# Nanobody swaps against a Maritimibacter DUF1330 protein

The target was a DUF1330 domain-containing protein from Maritimibacter, possibly a single domain of the full protein. Its site combined a helix face with neighbouring strands, offering nonpolar patches bordered by charged side chains.

Target sequence: MGYEIEMRLWVRPGEDAGFQDYGSRTVAIMARHGARLLDVARPDAVNGPQEILRLRFPSQEAFGAYREDPALAALSDLRARVVKKTEVTA

Starting nanobody (VHH): QVQLQESGGGLVQAGGSLRLSCAASGGTSDIYILAWFRQAPGKAREFAAGIRVSDGSTDYEDSVKGRFTISRDNAKNTMYLQMNSLKPEDTAVYYCAASVIPVEGGTIKEIVYQYWGKGTQVTVSS

A model of the two together, with the target as the first chain:
Amino acid sequence: MGYEIEMRLWVRPGEDAGFQDYGSRTVAIMARHGARLLDVARPDAVNGPQEILRLRFPSQEAFGAYREDPALAALSDLRARVVKKTEVTA
Amino acid sequence: QVQLQESGGGLVQAGGSLRLSCAASGGTSDIYILAWFRQAPGKAREFAAGIRVSDGSTDYEDSVKGRFTISRDNAKNTMYLQMNSLKPEDTAVYYCAASVIPVEGGTIKEIVYQYWGKGTQVTVSS
Repeated sequence: MGYEIEMRLWVRPGEDAGFQDYGSRTVAIMARHGARLLDVARPDAVNGPQEILRLRFPSQEAFGAYREDPALAALSDLRARVVKKTEVTA
Repeated sequence: QVQLQESGGGLVQAGGSLRLSCAASGGTSDIYILAWFRQAPGKAREFAAGIRVSDGSTDYEDSVKGRFTISRDNAKNTMYLQMNSLKPEDTAVYYCAASVIPVEGGTIKEIVYQYWGKGTQVTVSS
């Protein structure tokens, strides 16, 4: 039921505060597209992701609409400053 | 647009009590979780207490458990933090926070909060 994804995020050194701001903004955008938060993990690993989100969107199309939302595109400079890498699995 | 405004902060002697209020307005039907965070000088902001709107279930940081009580007045869109047996280490700016994404299962201590108030100062003297 729904479209479940896992997002793994690596944060650039020294950018924890900016990353929290980025995360708050993107989660609000996901919510507008019907996402529900299933789990959050913040592993304490040197080479692993600093945050793992598990989410469910109502459909693959809703996730696609989130990805194309102009509000998300408006965060591209902030994302580039604070996010080192993102991995998304379905 | 959710807006949050804290009140009720002030100066109190150790062992005393304070009650904080957080009034929510704008888009309040989108709020799923309300929480209090606090930040002592030179320290990171930390979760203190939270409440789920759907069922009133609560969660507390260990250092305040048994002394702080979070509650919500459904009719007024207002959350409260009753703080009893206050200690000097409770001195901090207290922030109201709201999450606008539904959360299934798990703890609300570690989730992402999207809207924040400006904070209210609580100072506990010895």

The nanobody met this site through its third hypervariable loop, CDR3. Numbering is sequential along each chain; below, residues from 100 upward are the nanobody's and lower numbers are the target's. All structures and effects came from computation, and none was measured in an experiment. Each variant was made from, and compared with, the best design up to that point, called the parent.

## I101L and V112N

Ile101 lay against the target's Val27, Ala31, Ala35, Arg36 and Leu37, while Val112 only grazed Gly23, Ser24, Val27 and Arg42. The variant ranked far lower and could not be placed reliably on the target. Leucine branches differently from isoleucine and asparagine is polar, so either may have disturbed the fit.

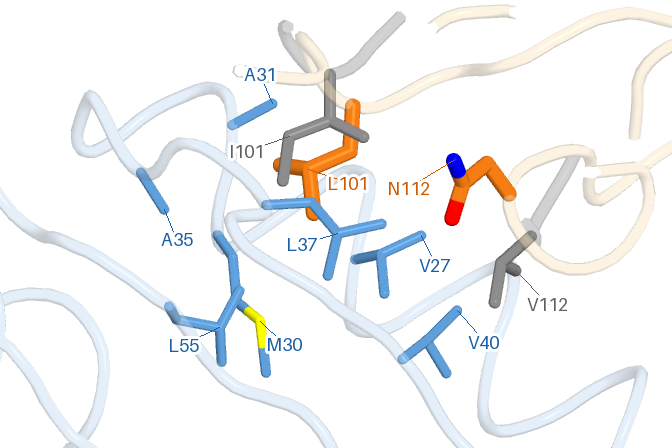
I101L and V112N near target Val27, Ala31 and Leu37, with old side chains gray, new ones orange and target residues blue. Throughout, dashed lines are the polar contacts of just the one model drawn; a bond that most other predictions lack is treated as absent in the text.

## V100I

Val100 rested on Ala28 of the target helix. With isoleucine there, predicted binding was weaker. The contact with Ala28 remained and no new partner appeared, suggesting that the extra carbon had nothing useful to fill.

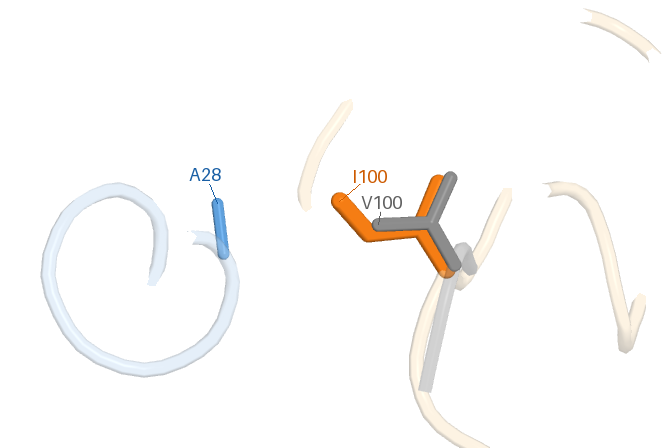
V100I beside target Ala28.

## Y113D

Tyr113 hydrogen-bonded to the target's Ser24 through its backbone. The predicted effect was strongly negative, and no dependable complex emerged. A backbone bond does not explain a side-chain preference, but the ring may have supported the loop's shape in a way that a small, charged aspartate could not.

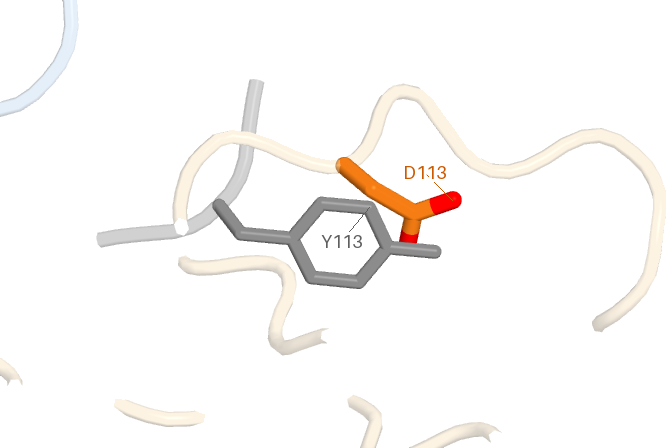
Y113D, with no target residue close enough to be drawn.

## I111Y

Ile111 made a nonpolar contact with the target's Leu37. The tyrosine variant ranked lower, and its position on the target was uncertain. A broad, rigid ring was probably a poor match for a spot that accommodated a compact aliphatic group.

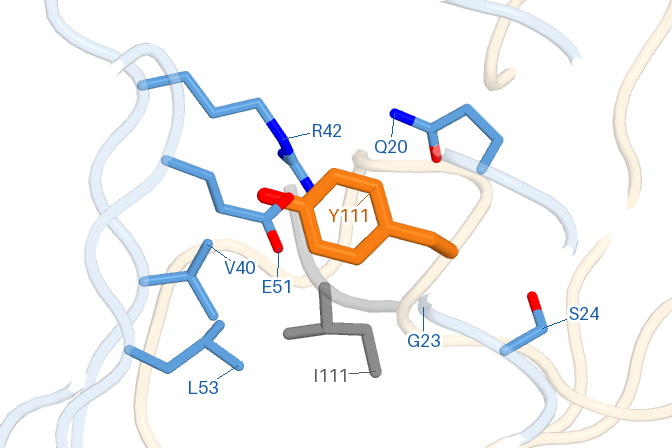
I111Y laid onto the parent's pose, near target Ser24, Val40 and Arg42.

## P102A and E104G

Pro102 and Glu104 both touched the target's Arg36 and formed backbone hydrogen bonds with Leu37. Glu104 also contacted Leu38 and made salt bridges with Arg36 and Arg56. Predicted binding was much weaker, with no trustworthy placement. Both swaps added flexibility, which may have loosened the stretch paired with the target strand.

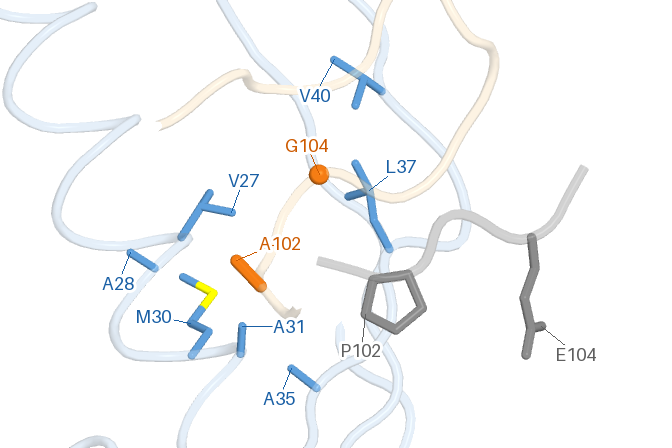
P102A and E104G laid onto the parent's pose, near target Ala35, Leu37 and Val40.

## P102E and V103I

Pro102 sat against the target's Arg36, and Val103 against Leu37. This pair ranked lower. Glu102 kept the backbone bond and added a salt bridge to Arg36, and Ile103 still met Leu37, but Val100 lost Ala28. The new charge pair apparently did not make up for a shifted or less rigid loop.

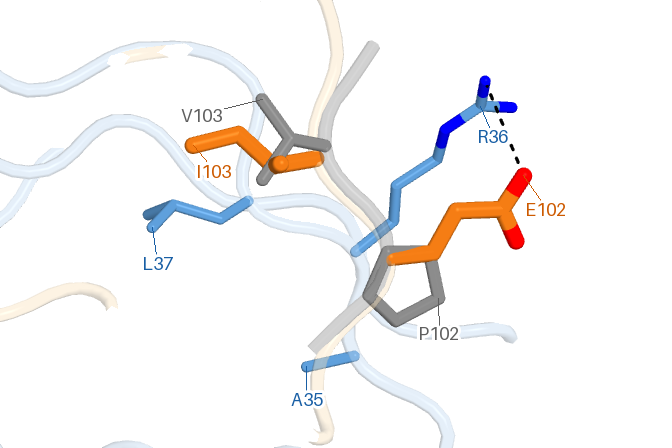
P102E and V103I beside target Ala35, Arg36 and Leu37.

## P102K and E104N

Pro102 and Glu104 held the backbone bonds to the target's Leu37, with Glu104 also pairing with two arginines. The predicted effect was strongly negative, and the binding geometry was unresolved. Losing the proline or bringing a positive lysine near Arg36 could have been responsible, though the asparagine's share was unknown.

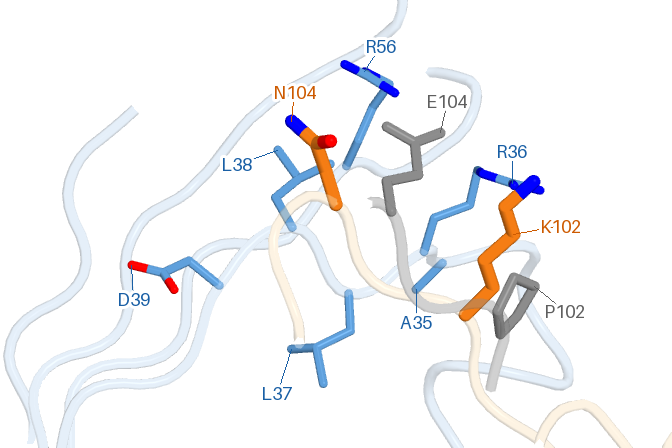
P102K and E104N laid onto the parent's pose, near target Arg36, Leu37 and Arg56.

## I108L and E110D

Ile108 had no steady target contact, and Glu110 hydrogen-bonded through its backbone to the target's Arg42. The variant ranked higher and became the parent. Asp110 kept that bond and gained a contact with Val40, while Leu108 stayed off the interface. The shorter acid may have fitted more closely, but neither swap was tested alone.

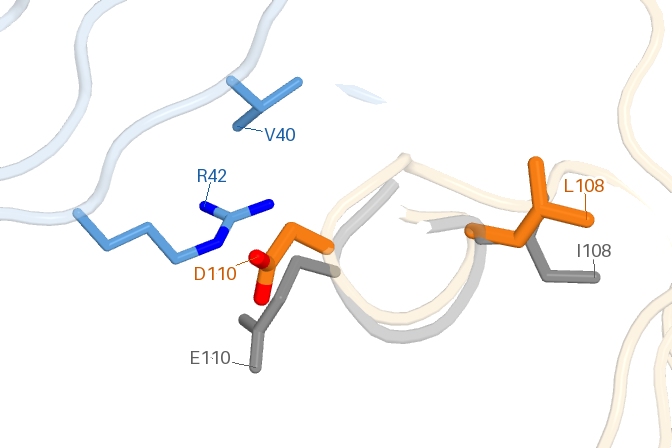
I108L and E110D, shown with target Val40 and Arg42.

## G106T and V112I

Gly106 brushed the target's Leu38 and Asp39, and Val112 now rested on Ser24. Predicted binding was stronger, so both swaps were carried forward. Ile112 reached Val27 and Leu53 as well as Ser24, whereas Thr106 made no lasting contact in this model. Better filling between the target's helix and strands was the likeliest reason, although threonine might also have stiffened the loop.

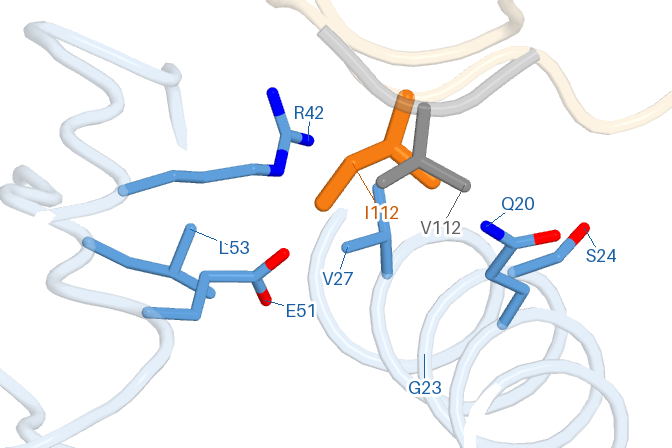
V112I among target Ser24, Val27 and Leu53.

## I101Y and I112V

Ile101 spanned the target from Val27 and Ala31 to Leu37, and Ile112 touched Ser24, Val27 and Leu53. The variant ranked far lower and yielded no credible arrangement. Earlier parents had tolerated Val112, so crowding by Tyr101 was the more plausible cause.

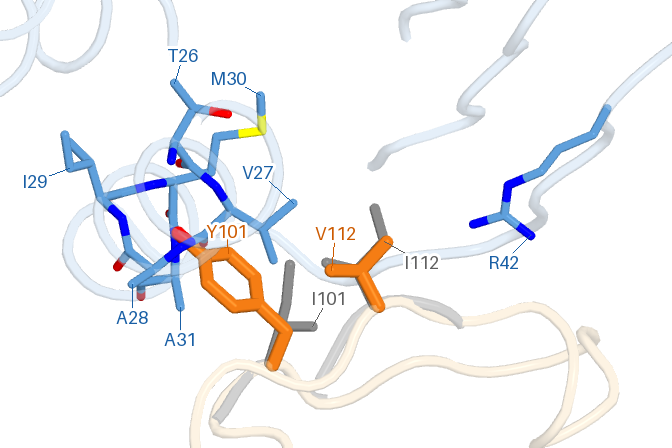
I101Y and I112V laid onto the parent's pose, near target Val27, Ala28 and Ala31.

## I101S and Y113W

Ile101 covered the largely nonpolar patch around the target's Val27 and Leu37, while Tyr113 by now only skimmed Ser24. Predicted binding was much weaker, and the complex could not be modelled with confidence. A small, polar serine would probably leave that patch underfilled, though the bulkier tryptophan may have contributed.

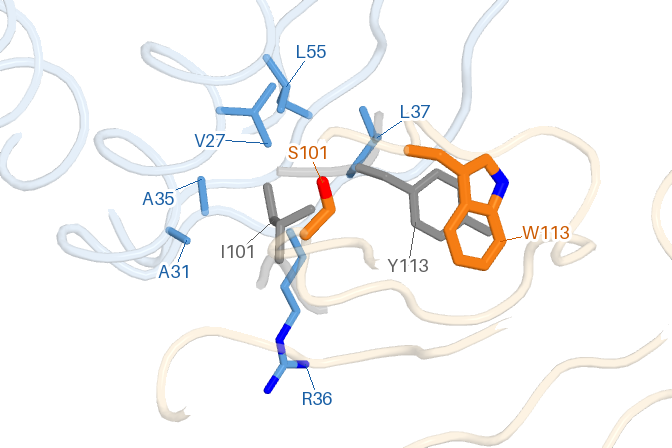
I101S and Y113W, shown with target Val27, Ala31 and Leu37.

## I101V and P102Y

Ile101 reached the target's Ala35 among its other partners, and Pro102 lay along Arg36 and Leu37. The predicted effect was strongly negative. Val101 lost Ala35, while Tyr102 kept the proline's contacts. Elsewhere, Gln114 took over the Ala28 contact from Val100. These modest changes only partly explained so large a drop; looser packing and a more flexible backbone may both have mattered.

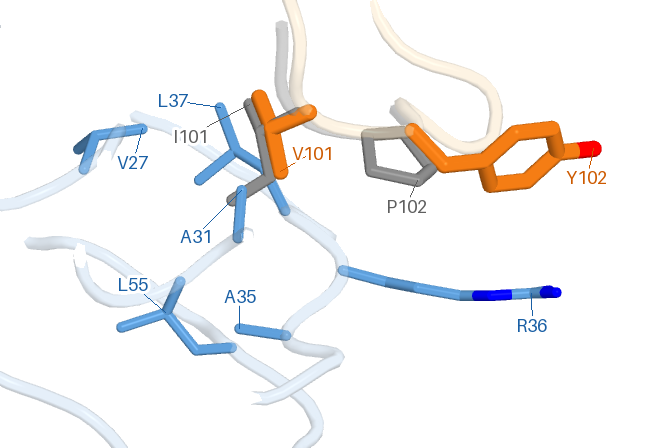
I101V and P102Y beside target Val27, Ala35, Arg36 and Leu37.

## G105R and Y113N

Gly105 made glancing contact with the target's Leu38, as Tyr113 did with Ser24. Together the swaps ranked lower. Arg105 formed a salt bridge with Asp39 and a hydrogen bond to the Val40 backbone, and Asn113 remained marginal, but Gln114 lost Ser24. Removing the ring or the glycine may have cost more than the new polar bonds returned.

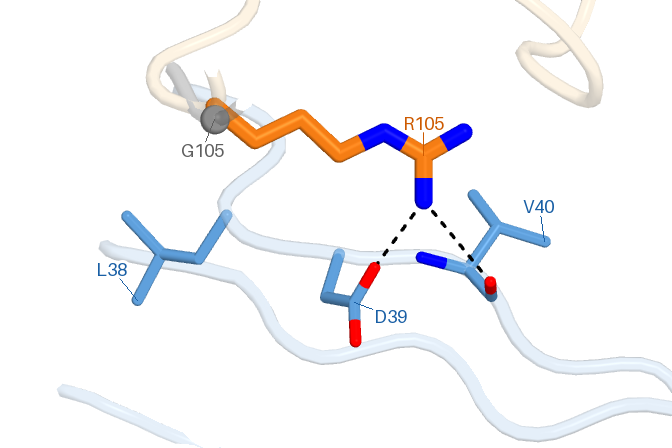
G105R beside target Leu38, Asp39 and Val40.

## I111S

Ile111 leaned on the target's Leu37. Serine made predicted binding much weaker. It hardly reached Leu37 or Arg42, and Ile112 lost Ser24, although Gly105 gained a backbone bond with Leu38. Taken with the tyrosine result, this suggested a need for a medium-sized, nonpolar side chain.

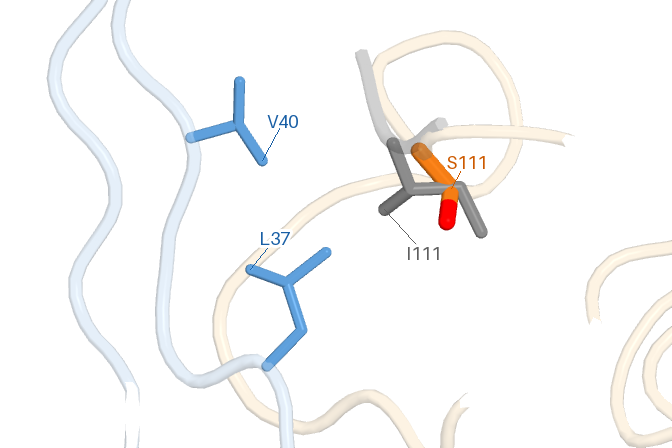
I111S near target Leu37 and Val40.

## I101A and E104D

Ile101 bridged the target's helix and strand, and Glu104 paired with Arg36 and Arg56 while touching Leu38. The variant ranked far lower. Ala101 retained only faint contact with Val27 and Ala31. Asp104 lost Leu38 but kept both salt bridges and the backbone bond, so the vacated nonpolar patch was the likelier cause.

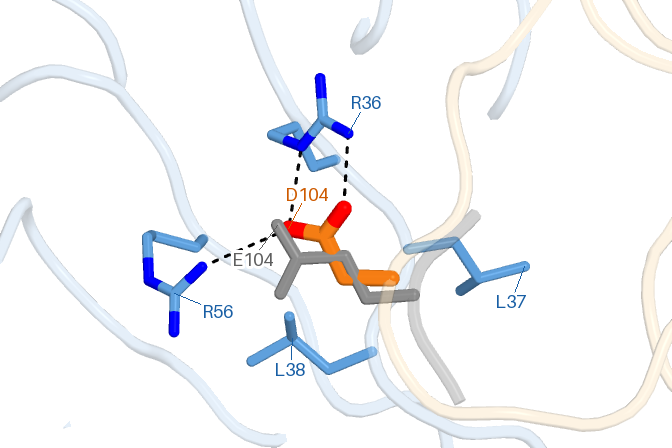
E104D beside target Arg36, Leu37, Leu38 and Arg56.

## V100N and I101L

Val100 touched the target's Ala28, next to the patch that Ile101 covered. The predicted effect was strongly negative, with no reliable binding mode. Both variants containing Leu101 had now fallen sharply, hinting that shape mattered as well as hydrophobicity. Each also carried a new asparagine, however, so leucine was never judged alone.

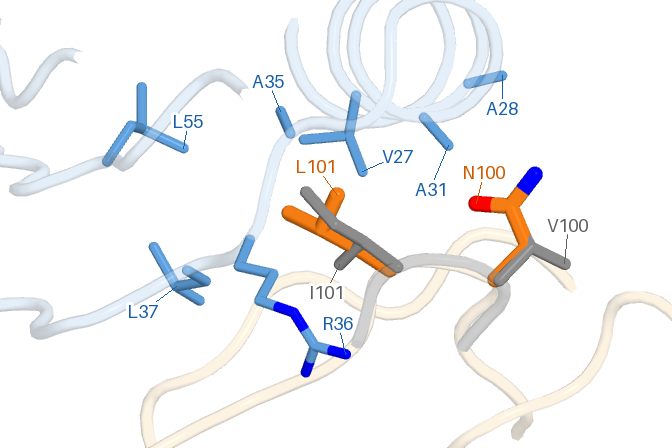
V100N and I101L near target Val27, Ala28, Ala31 and Leu37.

## I112Y

Ile112 contacted the target's Ser24, Val27 and Leu53. With tyrosine, the design ranked higher and became the parent. The ring lay against Gln20, Gly23, Ser24, Val27 and Glu51, and Tyr112 also hydrogen-bonded to Glu51. Gln114 traded its packing against Ser24 for a hydrogen bond to that residue's backbone and a contact with Ala28. Because Gly23 has no side chain, the helix probably offered room for a flat ring, with an acid within reach of the hydroxyl.

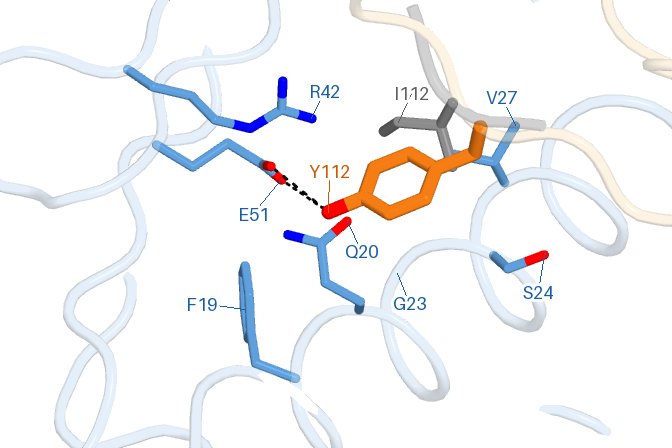
I112Y among target Gln20, Gly23, Ser24, Val27 and Glu51.

## E104V

Glu104 formed salt bridges with the target's Arg36 and Arg56, touched Leu38 and shared a backbone bond with Leu37. Predicted binding was essentially unchanged, and the parent was retained. Val104 gave up both salt bridges but kept the backbone bond and nestled against Arg36 and Leu38. Exposed charge pairs often gain little over contact with water, so nonpolar packing may have been an even trade.

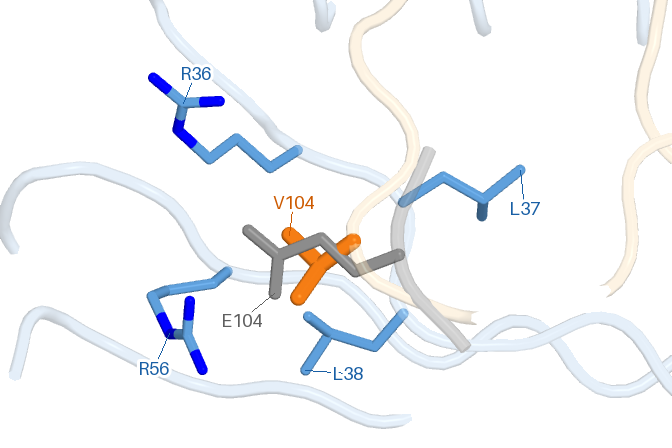
E104V beside target Arg36, Leu37, Leu38 and Arg56.

## E104D and T106G

Glu104 engaged the target's Arg36, Leu37, Leu38 and Arg56, and in this parent Thr106 touched Asp39. The variant ranked about level, and neither swap was kept. Asp104 preserved all the glutamate's contacts, while Gly106 had no steady partner. This supported the inference that I101A had driven the drop when paired with E104D, and V112I the gain when paired with G106T.

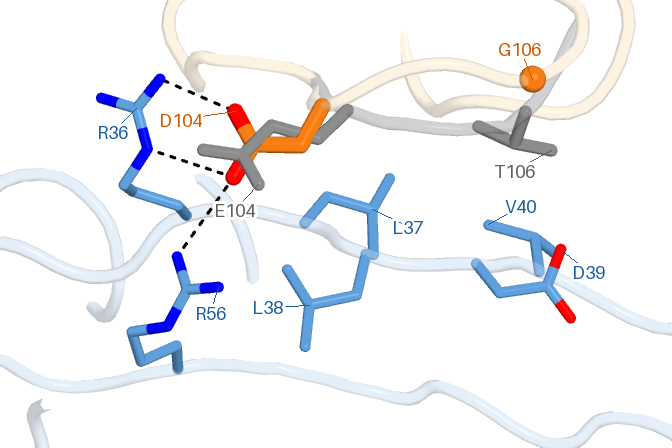
E104D and T106G near target Arg36, Asp39 and Arg56.

## The best design and what the target wants

The best design was the I112Y variant, which differed from the start by G106T, I108L, E110D and V112Y. It ranked far higher than the starting nanobody, and its interface was predicted with confidence.

Final sequence: QVQLQESGGGLVQAGGSLRLSCAASGGTSDIYILAWFRQAPGKAREFAAGIRVSDGSTDYEDSVKGRFTISRDNAKNTMYLQMNSLKPEDTAVYYCAASVIPVEGTTLKDIYYQYWGKGTQVTVSS

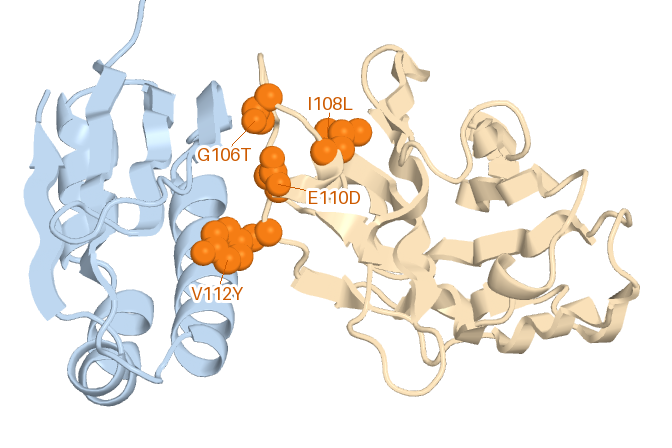
The whole final complex, with the target pale blue, the nanobody pale orange and side chains that differ from the start as orange spheres.

The predictions favored a CDR3 that covered the nonpolar surface between the target's helix and strand. Ile101 appeared central, since every variant replacing it ranked far lower, although each carried a second swap. Position 111 needed a medium aliphatic side chain against Leu37, and valine outranked isoleucine at 100. Position 112 had room to grow, and did best with a tyrosine lying along the helix and bonding to Glu51.

Along the strand, the predictions favored keeping Pro102 and the backbone bonds from positions 102 and 104 to Leu37. The side chain at 104 could be glutamate, aspartate or valine, so its charge appeared optional. Asp110, adopted together with Leu108, kept a backbone bond to Arg42, and Tyr113 was best left in place despite its limited contact.

The changes to avoid, by these predictions, were shrinking or enlarging the side chains at 101 and 111, placing aspartate at 113, and giving up the loop's proline or existing packing for an extra salt bridge.